# Tuning an antibody Fv against a Cryptosporidium Aha1-like protein

The most distinctive residue of this site is a helical arginine that hydrogen-bonds to both chains of the starting antibody. It belongs to the target, an Activator of Hsp90 ATPase homologue 1/2-like C-terminal domain-containing protein from Cryptosporidium.

Target sequence: MTTISSKAYFRVPPSILYQSMLDERELTRLALGSPCKMDASIGGKFSLYNNYVEGEIEYLEPSRKIVQKWRCNSWKPDVYSKVTIEFLDIIGETDCTEIVLKQTSIPSLDKFGNPGCSDQCLIGWESNFWDRFEKVLGYPRLK

Starting Fv: VH: DVQLQQSGAELVRPGASVKLSCKASGYTFTNHAMHWVKQTPVHGLEWIGAINPETDFEAYSQKFKGKATKTADKSSSTAYMELRSLTSEDSAVYYCTILDAFWNYFEYWGQGTLVTVSS VL: DIVMTQSPKSMSMSVGERVTLSCKASENINRRLSWYQQKPEQSPKLLIYGATIRHTGVPDRFTGSGSATDFTLTLSSVQAEDLADYYCGQAQVLPATFGAGTKLELK

A model of the two together, with the target as the first chain:
Amino acid sequence: MTTISSKAYFRVPPSILYQSMLDERELTRLALGSPCKMDASIGGKFSLYNNYVEGEIEYLEPSRKIVQKWRCNSWKPDVYSKVTIEFLDIIGETDCTEIVLKQTSIPSLDKFGNPGCSDQCLIGWESNFWDRFEKVLGYPRLK
Amino acid sequence: DVQLQQSGAELVRPGASVKLSCKASGYTFTNHAMHWVKQTPVHGLEWIGAINPETDFEAYSQKFKGKATKTADKSSSTAYMELRSLTSEDSAVYYCTILDAFWNYFEYWGQGTLVTVSS
Amino acid sequence: DIVMTQSPKSMSMSVGERVTLSCKASENINRRLSWYQQKPEQSPKLLIYGATIRHTGVPDRFTGSGSATDFTLTLSSVQAEDLADYYCGQAQVLPATFGAGTKLELK
């Protein structure tokens, strides 16, 4: 079991980024048309990237924090990581956000015995979310 | 096994239109957008656009807007691309292909359809 | 649009030689680069995805490396069946874009 952290900085308010993580149509755009489903309530289930990712919302603090059970479909059945996403103001800046993501309990091996689950998650957050927030949704990225 | 079976070669006159087909099997058709790629010796591989009728996803390369129109028939698991106002520059091999949802590589390709535009 | 620049345009090799092909992206695409092989009159065939991960059935002599903007494909010992065109491509964002290709020929 491993832990990763991922950070990203944007010139948009926390409310915008928070909503984009929970909006089914925006998630589908981030997935370049792959099906996504999102029940944006505590206990709500979600499926991203044609069910490559699935999970359940554990906690919501509007515009500030999301906690999820989260797994790739390549992991053993019923193995979940915990993802905590925080949307923080940047000191000295208006309408800017620091995203801080922490993911714990990532399995060391997938269901086929392959290593690299944590590296795959880290790459996925950067490529499929943060970079696409800028390149697909048009949110200017800082640094 | 995933298969993408494309329609046969087309010989067409300038100014005409042609409609190419791509029949999918071995997966749930609506789980993936169908992508189209043009290949010529001069320009190599050029992405044309993509459509998924289930998700309302549709995208076109700016170069091909107005030239290409994509449709799909869920009941027959067949994607179509119509090329209009053909010129010699539209002579190419056209592929349908599927993009991996997470890693975003083109894993499965149709066999290609040769379109030849000649006077 | 992200421009993919491949080099060299072509090269002639003898069986057993080591070959390195280059691909450069105009923007950071992280590790979201794929390599394709295309033999005459065939459709492209995926070799490498995620910059470094071999697709199923691809021989060990093919190795992908690089990240961000600079990527390479290395064949450790070229075989006769490796005669083909090689393309890099990205679909991190749309439009998907491909390099102009490298033609590998045997002497």
């Amino acid at each position: 079991m491993t832990t990763i952290s991922s950070k990203a900085y944007f010139r948009v308010p926390p409310s915008i980024l928070y909503q984009s993580m929970l909006d089914e149509r925006e998630l589908t755009r981030l997935a370049l048309g792959s099906p996504c489903k999102m029940d944006a309530s505590i206990g709500g289930k979600f499926s991203l990237y044609n069910n490559y990712v699935e999970g359940e919302i554990e906690y919501l603090e509007p515009s500030r924090k999301i906690v999820q059970k989260w797994r790739c479909n390549s992991w053993k059945p019923d193995v979940y990581s915990k993802v905590t996403i925080e949307f923080l103001d940047i000191i000295g800046e208006t309408d800017c956000t620091e995203i801080v993501l922490k993911q714990t309990s990532i399995p060391s091996l997938d269901k086929f015995g392959n290593p690299g689950c944590s590296d795959q998650c880290l790459i996925g957050w950067e490529s499929n979310f943060w970079d696409r927030f800028e390149k697909v949704l048009g949110y200017p990225r800082l640094k | 096994d995933v298969q993408l079976q494309q329609s046969g070669a087309e010989l067409v006159r300038p100014g005409a239109s042609v409609k190419l087909s791509c029949k999918a099997s071995g997966y749930t058709f609506t789980n993936h957008a169908m992508h189209w790629v043009k290949q010529t010796p001069v320009h190599g591989l050029e992405w044309i656009g993509a459509i998924n009728p289930e998700t309302d996803f549709e995208a076109y390369s700016q170069k091909f807007k107005g030239k290409a129109t994509k449709t799909a028939d869920k009941s027959s698991s067949t994607a179509y691309m119509e090329l209009r106002s053909l010129t010699s520059e539209d002579s190419a091999v056209y592929y349908c292909t599927i993009l991996d949802a997470f890693w975003n590589y083109f894993e499965y390709w149709g066999q290609g359809t040769l379109v030849t535009v000649s006077s | 649009d992200i421009v993919m620049t491949q080099s060299p345009k072509s090269m002639s090799m003898s069986v057993g030689e080591r070959v390195t092909l280059s691909c450069k992206a105009s923007e950071n695409i992280n590790r979201r680069l794929s390599w394709y092989q295309q033999k005459p009159e065939q459709s492209p065939k995926l070799l490498i995805y995620g910059a470094t991960i071999r697709h199923t059935g691809v021989p060990d002599r093919f190795t992908g490396s690089g990240s961000a903007t600079d990527f390479t494909l290395t064949l450790s010992s070229v075989q006769a069946e490796d005669l083909a065109d090689y393309y890099c491509g990205q679909a991190q964002v749309l439009p998907a874009t491909f390099g102009a290709g490298t033609k590998l020929e045997l002497k």

Every structure here, and every call on whether a mutation helps, hurts or preserves binding, is computed rather than measured. Numbering is sequential along each chain. Antibody residues carry VH or VL, and unprefixed residues are the target's.

## 1. VH Asn52→Gln

With VH Asn52→Gln in place, the binder is predicted to bind about as well as the start. In CDR-H2, asparagine only grazes Gly33, while the longer glutamine rests against it. Closer contact with a glycine apparently adds little, and the starting design remains the current lead.

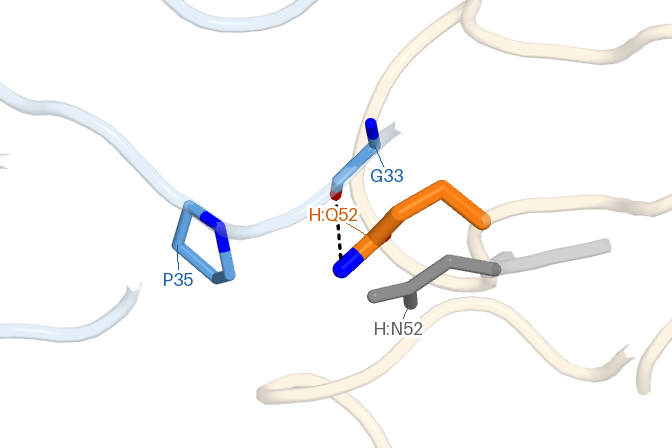
VH Asn52→Gln beside Gly33 and Pro35, with the old side chain gray, the new one orange and target residues blue. Only one of the repeated predictions is pictured each time, with dashes for its possible hydrogen bonds; the text goes by what most predictions agree on, which may be fewer bonds.

## 2. VL Arg32→Thr

VL Arg32→Thr likely leaves modelled complex formation unaffected. This CDR-L1 arginine lies against Ser127 and hydrogen-bonds to Asn128, whereas threonine hardly reaches Ser127. New hydrogen bonds may compensate: the VH Ala101 backbone to Arg132, VL Asn30 to Asp131, and VL Gln92 to Lys135. The mutation is not kept.

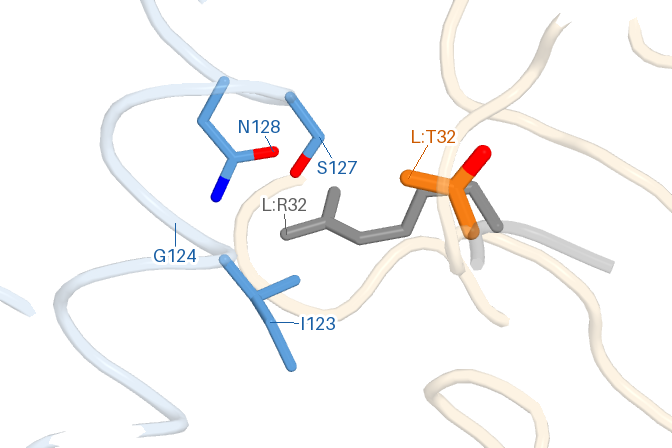
VL Arg32→Thr with Ile123, Gly124, Ser127 and Asn128.

## 3. VH Phe57→Ile and VL Leu94→Tyr

Predicted binding after VH Phe57→Ile and VL Leu94→Tyr deteriorates sharply. In the current lead, the CDR-H2 phenylalanine covers Leu32 and Gly33, and the CDR-L3 leucine also meets Leu32. The variant cannot be placed reliably. Reshaping this hydrophobic cluster may be the problem, but neither mutation can be blamed alone.

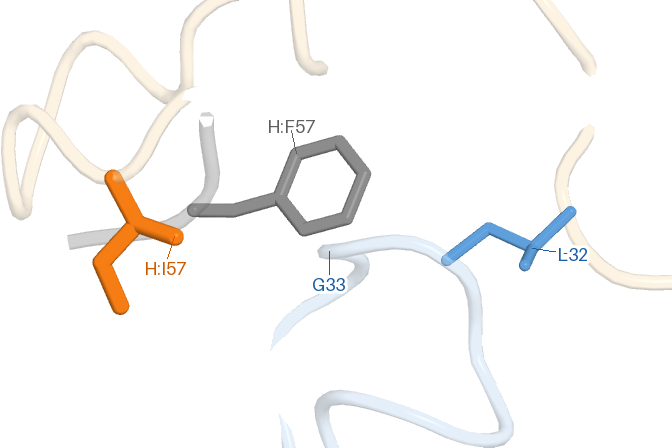
VH Phe57→Ile, laid onto the earlier design's pose, near Leu32 and Gly33.

## 4. VL Arg32→Tyr

With VL Arg32→Tyr in place, the binder is expected to bind far worse. No trustworthy pose shows what replaces arginine's contacts with Ser127 and Asn128. Since threonine is tolerated, the rigid ring is a likelier cause than the lost charge.

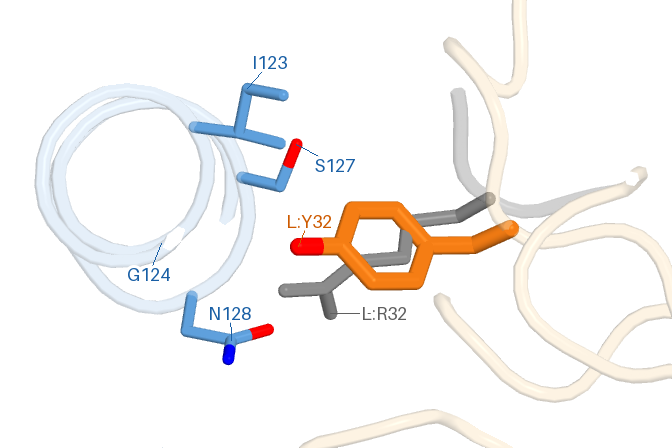
VL Arg32→Tyr with Ile123, Gly124, Ser127 and Asn128.

## 5. VH Phe102→Ala and VL Arg32→Phe

VH Phe102→Ala with VL Arg32→Phe is predicted to strongly disfavor complex formation. The original CDR-H3 phenylalanine sits against Tyr52 and Asn128, and its backbone hydrogen-bonds to Asn128. The variant's pose is too uncertain to read. Another ring at VL position 32 could account for the drop, so this says little about the alanine.

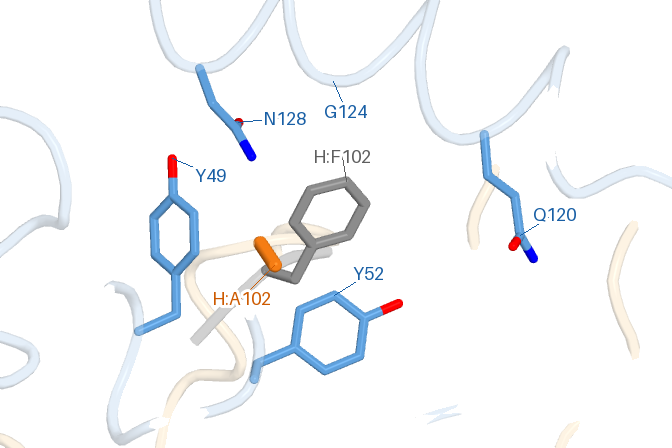
VH Phe102→Ala among Tyr49, Tyr52, Gln120, Gly124 and Asn128.

## 6. VH Phe102→Pro

Computed binding after VH Phe102→Pro improves. Proline keeps the Tyr52 contact and the backbone hydrogen bond to Asn128, while trading packing against Asn128 for Tyr49. Its compact ring suits aromatic neighbours and may also stiffen CDR-H3. This design becomes the current lead.

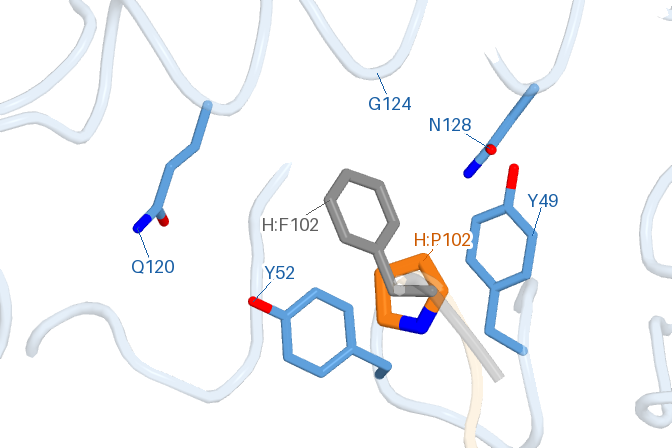
VH Phe102→Pro among Tyr49, Tyr52, Gln120, Gly124 and Asn128.

## 7. VH Trp103→Glu

With VH Trp103→Glu in place, the binder is predicted to bind better. The CDR-H3 tryptophan leans on Gln120, but glutamate finds no lasting partner, so its own contacts don't explain the gain. Elsewhere, VH Asn52 gains a hydrogen bond to the Gly33 backbone, VH Thr55 leaves Pro35, and VL Arg32 comes near the similarly charged Arg132. The mutation is carried forward.

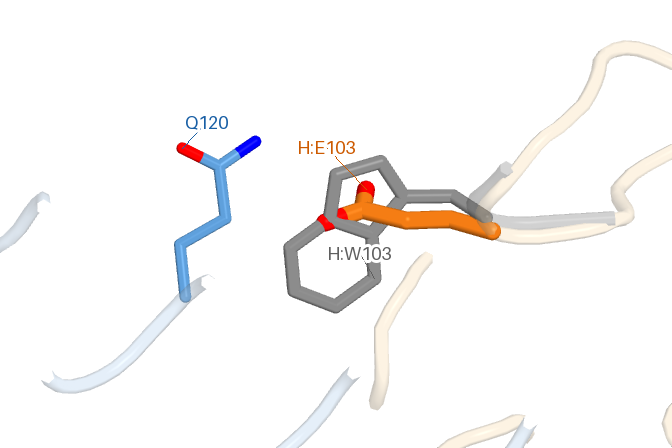
VH Trp103→Glu beside Gln120.

## 8. VH Phe57→Tyr

VH Phe57→Tyr likely makes little difference to modelled complex formation. Tyrosine still covers Leu32 and Gly33 and also reaches Arg29, while the VL Asn28 backbone loses a hydrogen bond to Lys135. The shared six-membered ring seems to do the work. The current lead keeps phenylalanine.

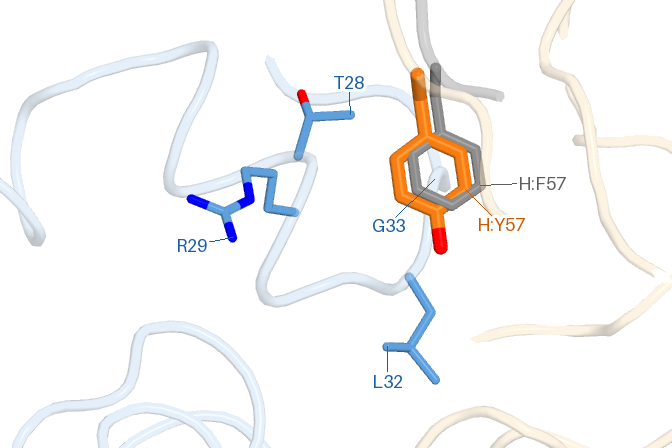
VH Phe57→Tyr with Thr28, Arg29, Leu32 and Gly33.

## 9. VL Asn30→Tyr

Predicted binding after VL Asn30→Tyr improves. The CDR-L1 asparagine only hydrogen-bonds to Ser127. Tyrosine lies along the helix over Glu126, Ser127 and Asp131, and hydrogen-bonds to Glu126.

That broader coverage apparently outweighs the hydrogen bonds lost from the VH Pro102 backbone to Asn128, VH Asn104 to Arg132, and the VL Asn28 backbone to Lys135. The tyrosine joins the current lead.

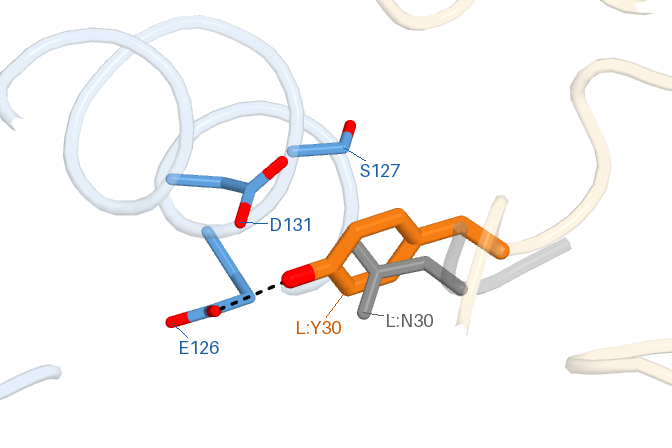
VL Asn30→Tyr with Glu126, Ser127 and Asp131.

## 10. VL Arg32→Tyr

With VL Arg32→Tyr placed in this newer background, the binder is expected to bind worse. Arginine here hydrogen-bonds to Ser127 and Asn128. Tyrosine keeps the Ser127 bond and presses against Ile123, but gives up Asn128.

Although VH Glu103 gains a hydrogen bond to Gln120, those from VL Tyr30 to Glu126 and VL Gln92 to Asp131 disappear, and VH Phe57 leaves Thr28. The ring seems to fit only at its neighbours' expense.

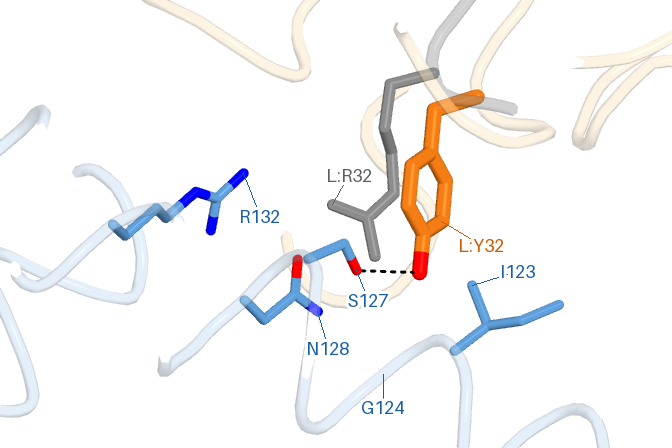
VL Arg32→Tyr with Ile123, Gly124, Ser127, Asn128 and Arg132.

## 11. VH His32→Tyr

VH His32→Tyr is predicted to leave complex formation about the same. Either side chain at this CDR-H1 position merely brushes Pro35 and Asn50, which suggests a peripheral role. Histidine stays.

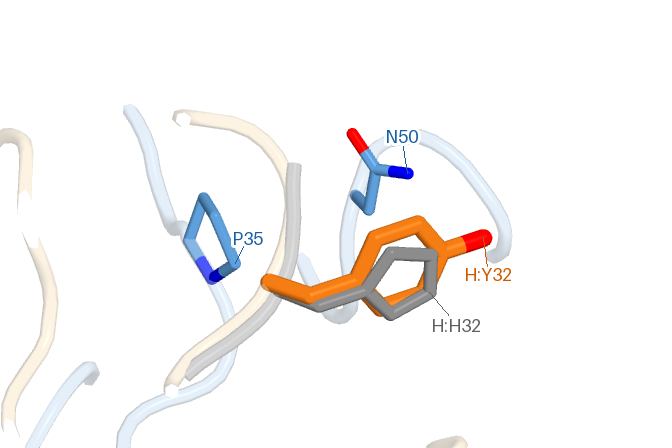
VH His32→Tyr near Pro35 and Asn50.

## 12. VL Arg31→Val and VL Gln92→His

Computed binding after VL Arg31→Val and VL Gln92→His deteriorates. In CDR-L1, valine loses arginine's faint contact with Ile123. In CDR-L3, histidine preserves glutamine's bonds to Asp131 and Arg132 but not its hydrogen bond to the Ser127 backbone. That loss may matter, though the two mutations aren't separated.

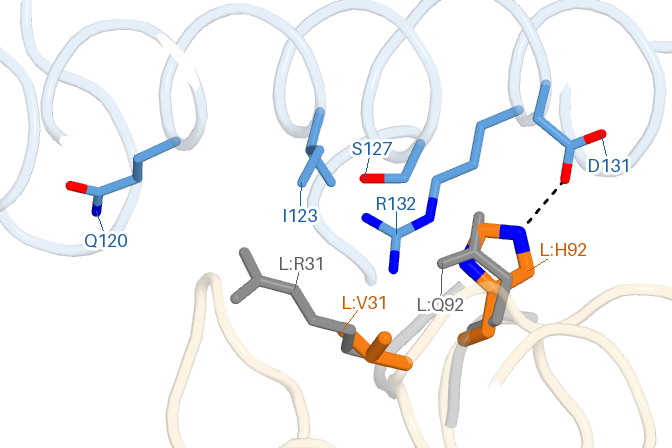
VL Gln92→His and VL Arg31→Val with Gln120, Ile123, Ser127, Asp131 and Arg132.

## 13. VH Phe57→His

With VH Phe57→His in place, the binder is predicted to bind far worse. Phenylalanine now spans Thr28, Arg29, Leu32 and Gly33, of which histidine retains only Arg29. The adjacent salt bridge from VH Asp56 to Arg25 also goes. A smaller, more polar ring probably cannot cover this patch as phenylalanine and tyrosine do.

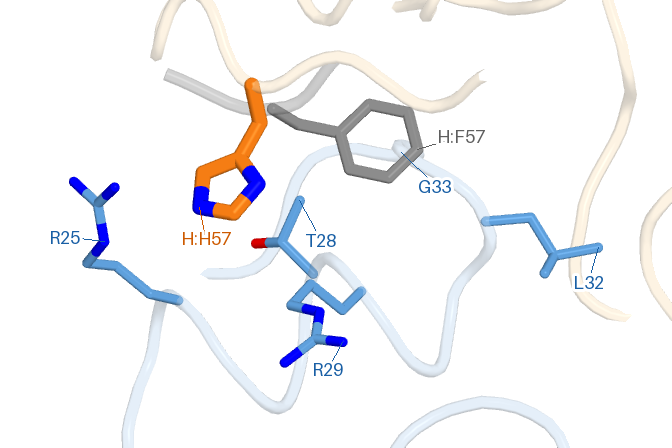
VH Phe57→His with Arg25, Thr28, Arg29, Leu32 and Gly33.

## 14. VH Ala101→Phe and VL Arg31→His

VH Ala101→Phe with VL Arg31→His likely leaves modelled complex formation unchanged. The new CDR-H3 ring meets Tyr49 as alanine does, but VH Pro102 loses its hold on that residue. Histidine settles against Ile123, and the VL Asn28 backbone regains its bond to Lys135. Gains and losses may cancel, and neither mutation is kept.

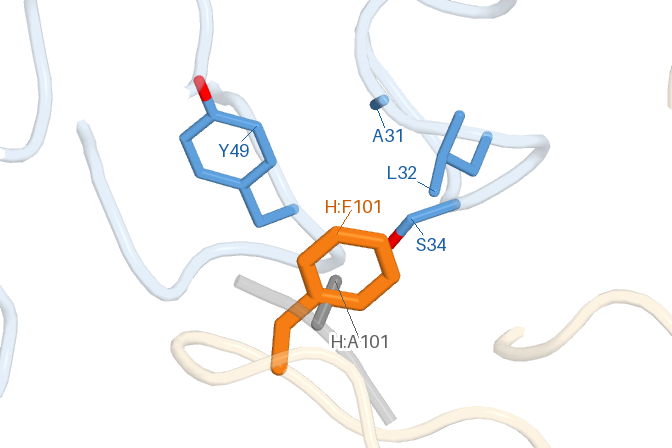
VH Ala101→Phe with Ala31, Leu32, Ser34 and Tyr49.

## 15. VH Phe57→Ser and VL Gln92→Ala

Predicted binding after VH Phe57→Ser and VL Gln92→Ala falls steeply. Serine holds none of phenylalanine's contacts, and alanine loses glutamine's hydrogen bonds, only skimming Ser127.

The Fv shifts, parting VH Asp56 from Arg25 and VL Tyr30 from Asp131, and breaking the VL Arg32 bond to Ser127. New contacts from VH Glu103 to Tyr52 and VL Arg32 to Ile123 don't compensate. Both chains have probably lost an anchor, though each mutation's share is unknown.

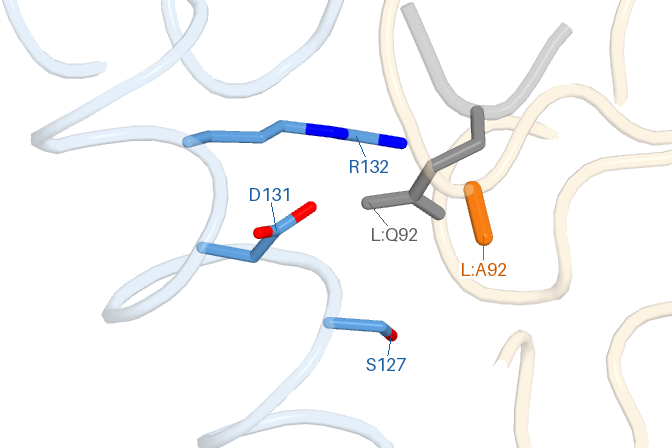
VL Gln92→Ala with Ser127, Asp131 and Arg132.

## 16. VH Asn31→Asp and VL Arg32→Lys

VH Asn31→Asp with VL Arg32→Lys is predicted to favor complex formation. Their own contacts don't explain it: the CDR-H1 aspartate still rests on Asn50, and lysine still hydrogen-bonds to Ser127 and Asn128 near Arg132.

The benefit may be indirect, as VH Asn104 recovers its bond to Arg132 and VL Arg31 lies against Ile123 and forms a salt bridge with Asp119. Both mutations are kept, and neither can be credited alone.

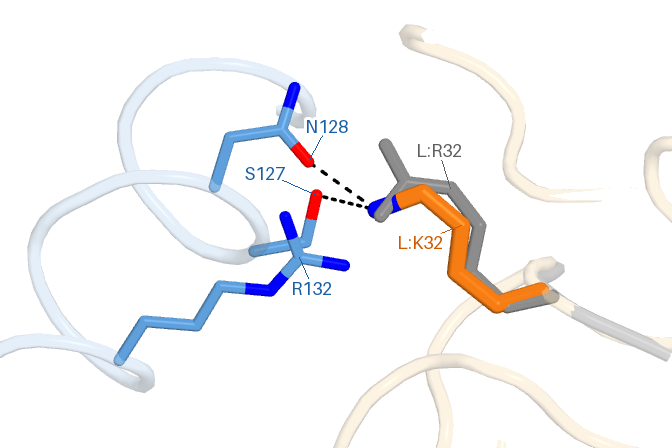
VL Arg32→Lys with Ser127, Asn128 and Arg132.

## What this target wants from a binder

Design 16 is the best overall, with predicted binding far better than the start. It carries VH Asn31→Asp, VH Phe102→Pro, VH Trp103→Glu, VL Asn30→Tyr and VL Arg32→Lys.

Final Fv: VH: DVQLQQSGAELVRPGASVKLSCKASGYTFTDHAMHWVKQTPVHGLEWIGAINPETDFEAYSQKFKGKATKTADKSSSTAYMELRSLTSEDSAVYYCTILDAPENYFEYWGQGTLVTVSS VL: DIVMTQSPKSMSMSVGERVTLSCKASENIYRKLSWYQQKPEQSPKLLIYGATIRHTGVPDRFTGSGSATDFTLTLSSVQAEDLADYYCGQAQVLPATFGAGTKLELK

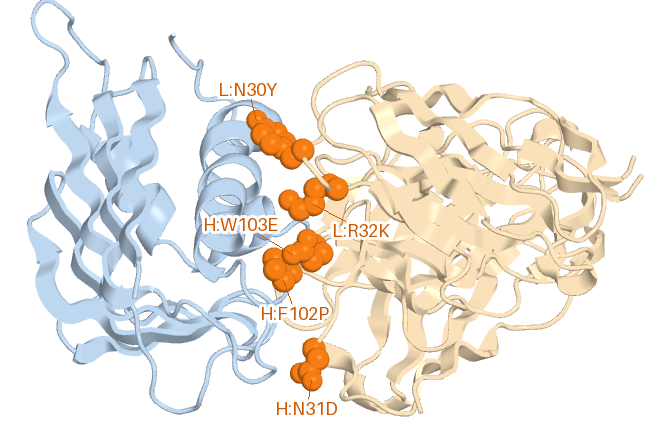
The final complex, with the target pale blue, the binder pale orange and side chains that differ from the start as orange spheres.

Over Leu32 and Gly33, the predictions favor phenylalanine or tyrosine at VH 57, supported by VH Leu99, VL Leu94 and the VH Asp56 salt bridge to Arg25. Against Tyr49 and Tyr52, they favor proline at VH 102, followed by glutamate rather than tryptophan at VH 103.

Along the helical stretch from Asp119 to Lys135, they favor tyrosine at VL 30 and flexible polar side chains: arginine at VL 31, glutamine at VL 92, and lysine at VL 32, tested together with aspartate at VH 31. Arg132 is held by VH Asn104 and the CDR-L3 backbone.

The predictions argue against an aromatic ring at VL 32 and histidine at VH 57. Isoleucine or serine at VH 57, valine at VL 31, histidine or alanine at VL 92, and tyrosine at VL 94 are also suspect, though each appears only in a paired mutation.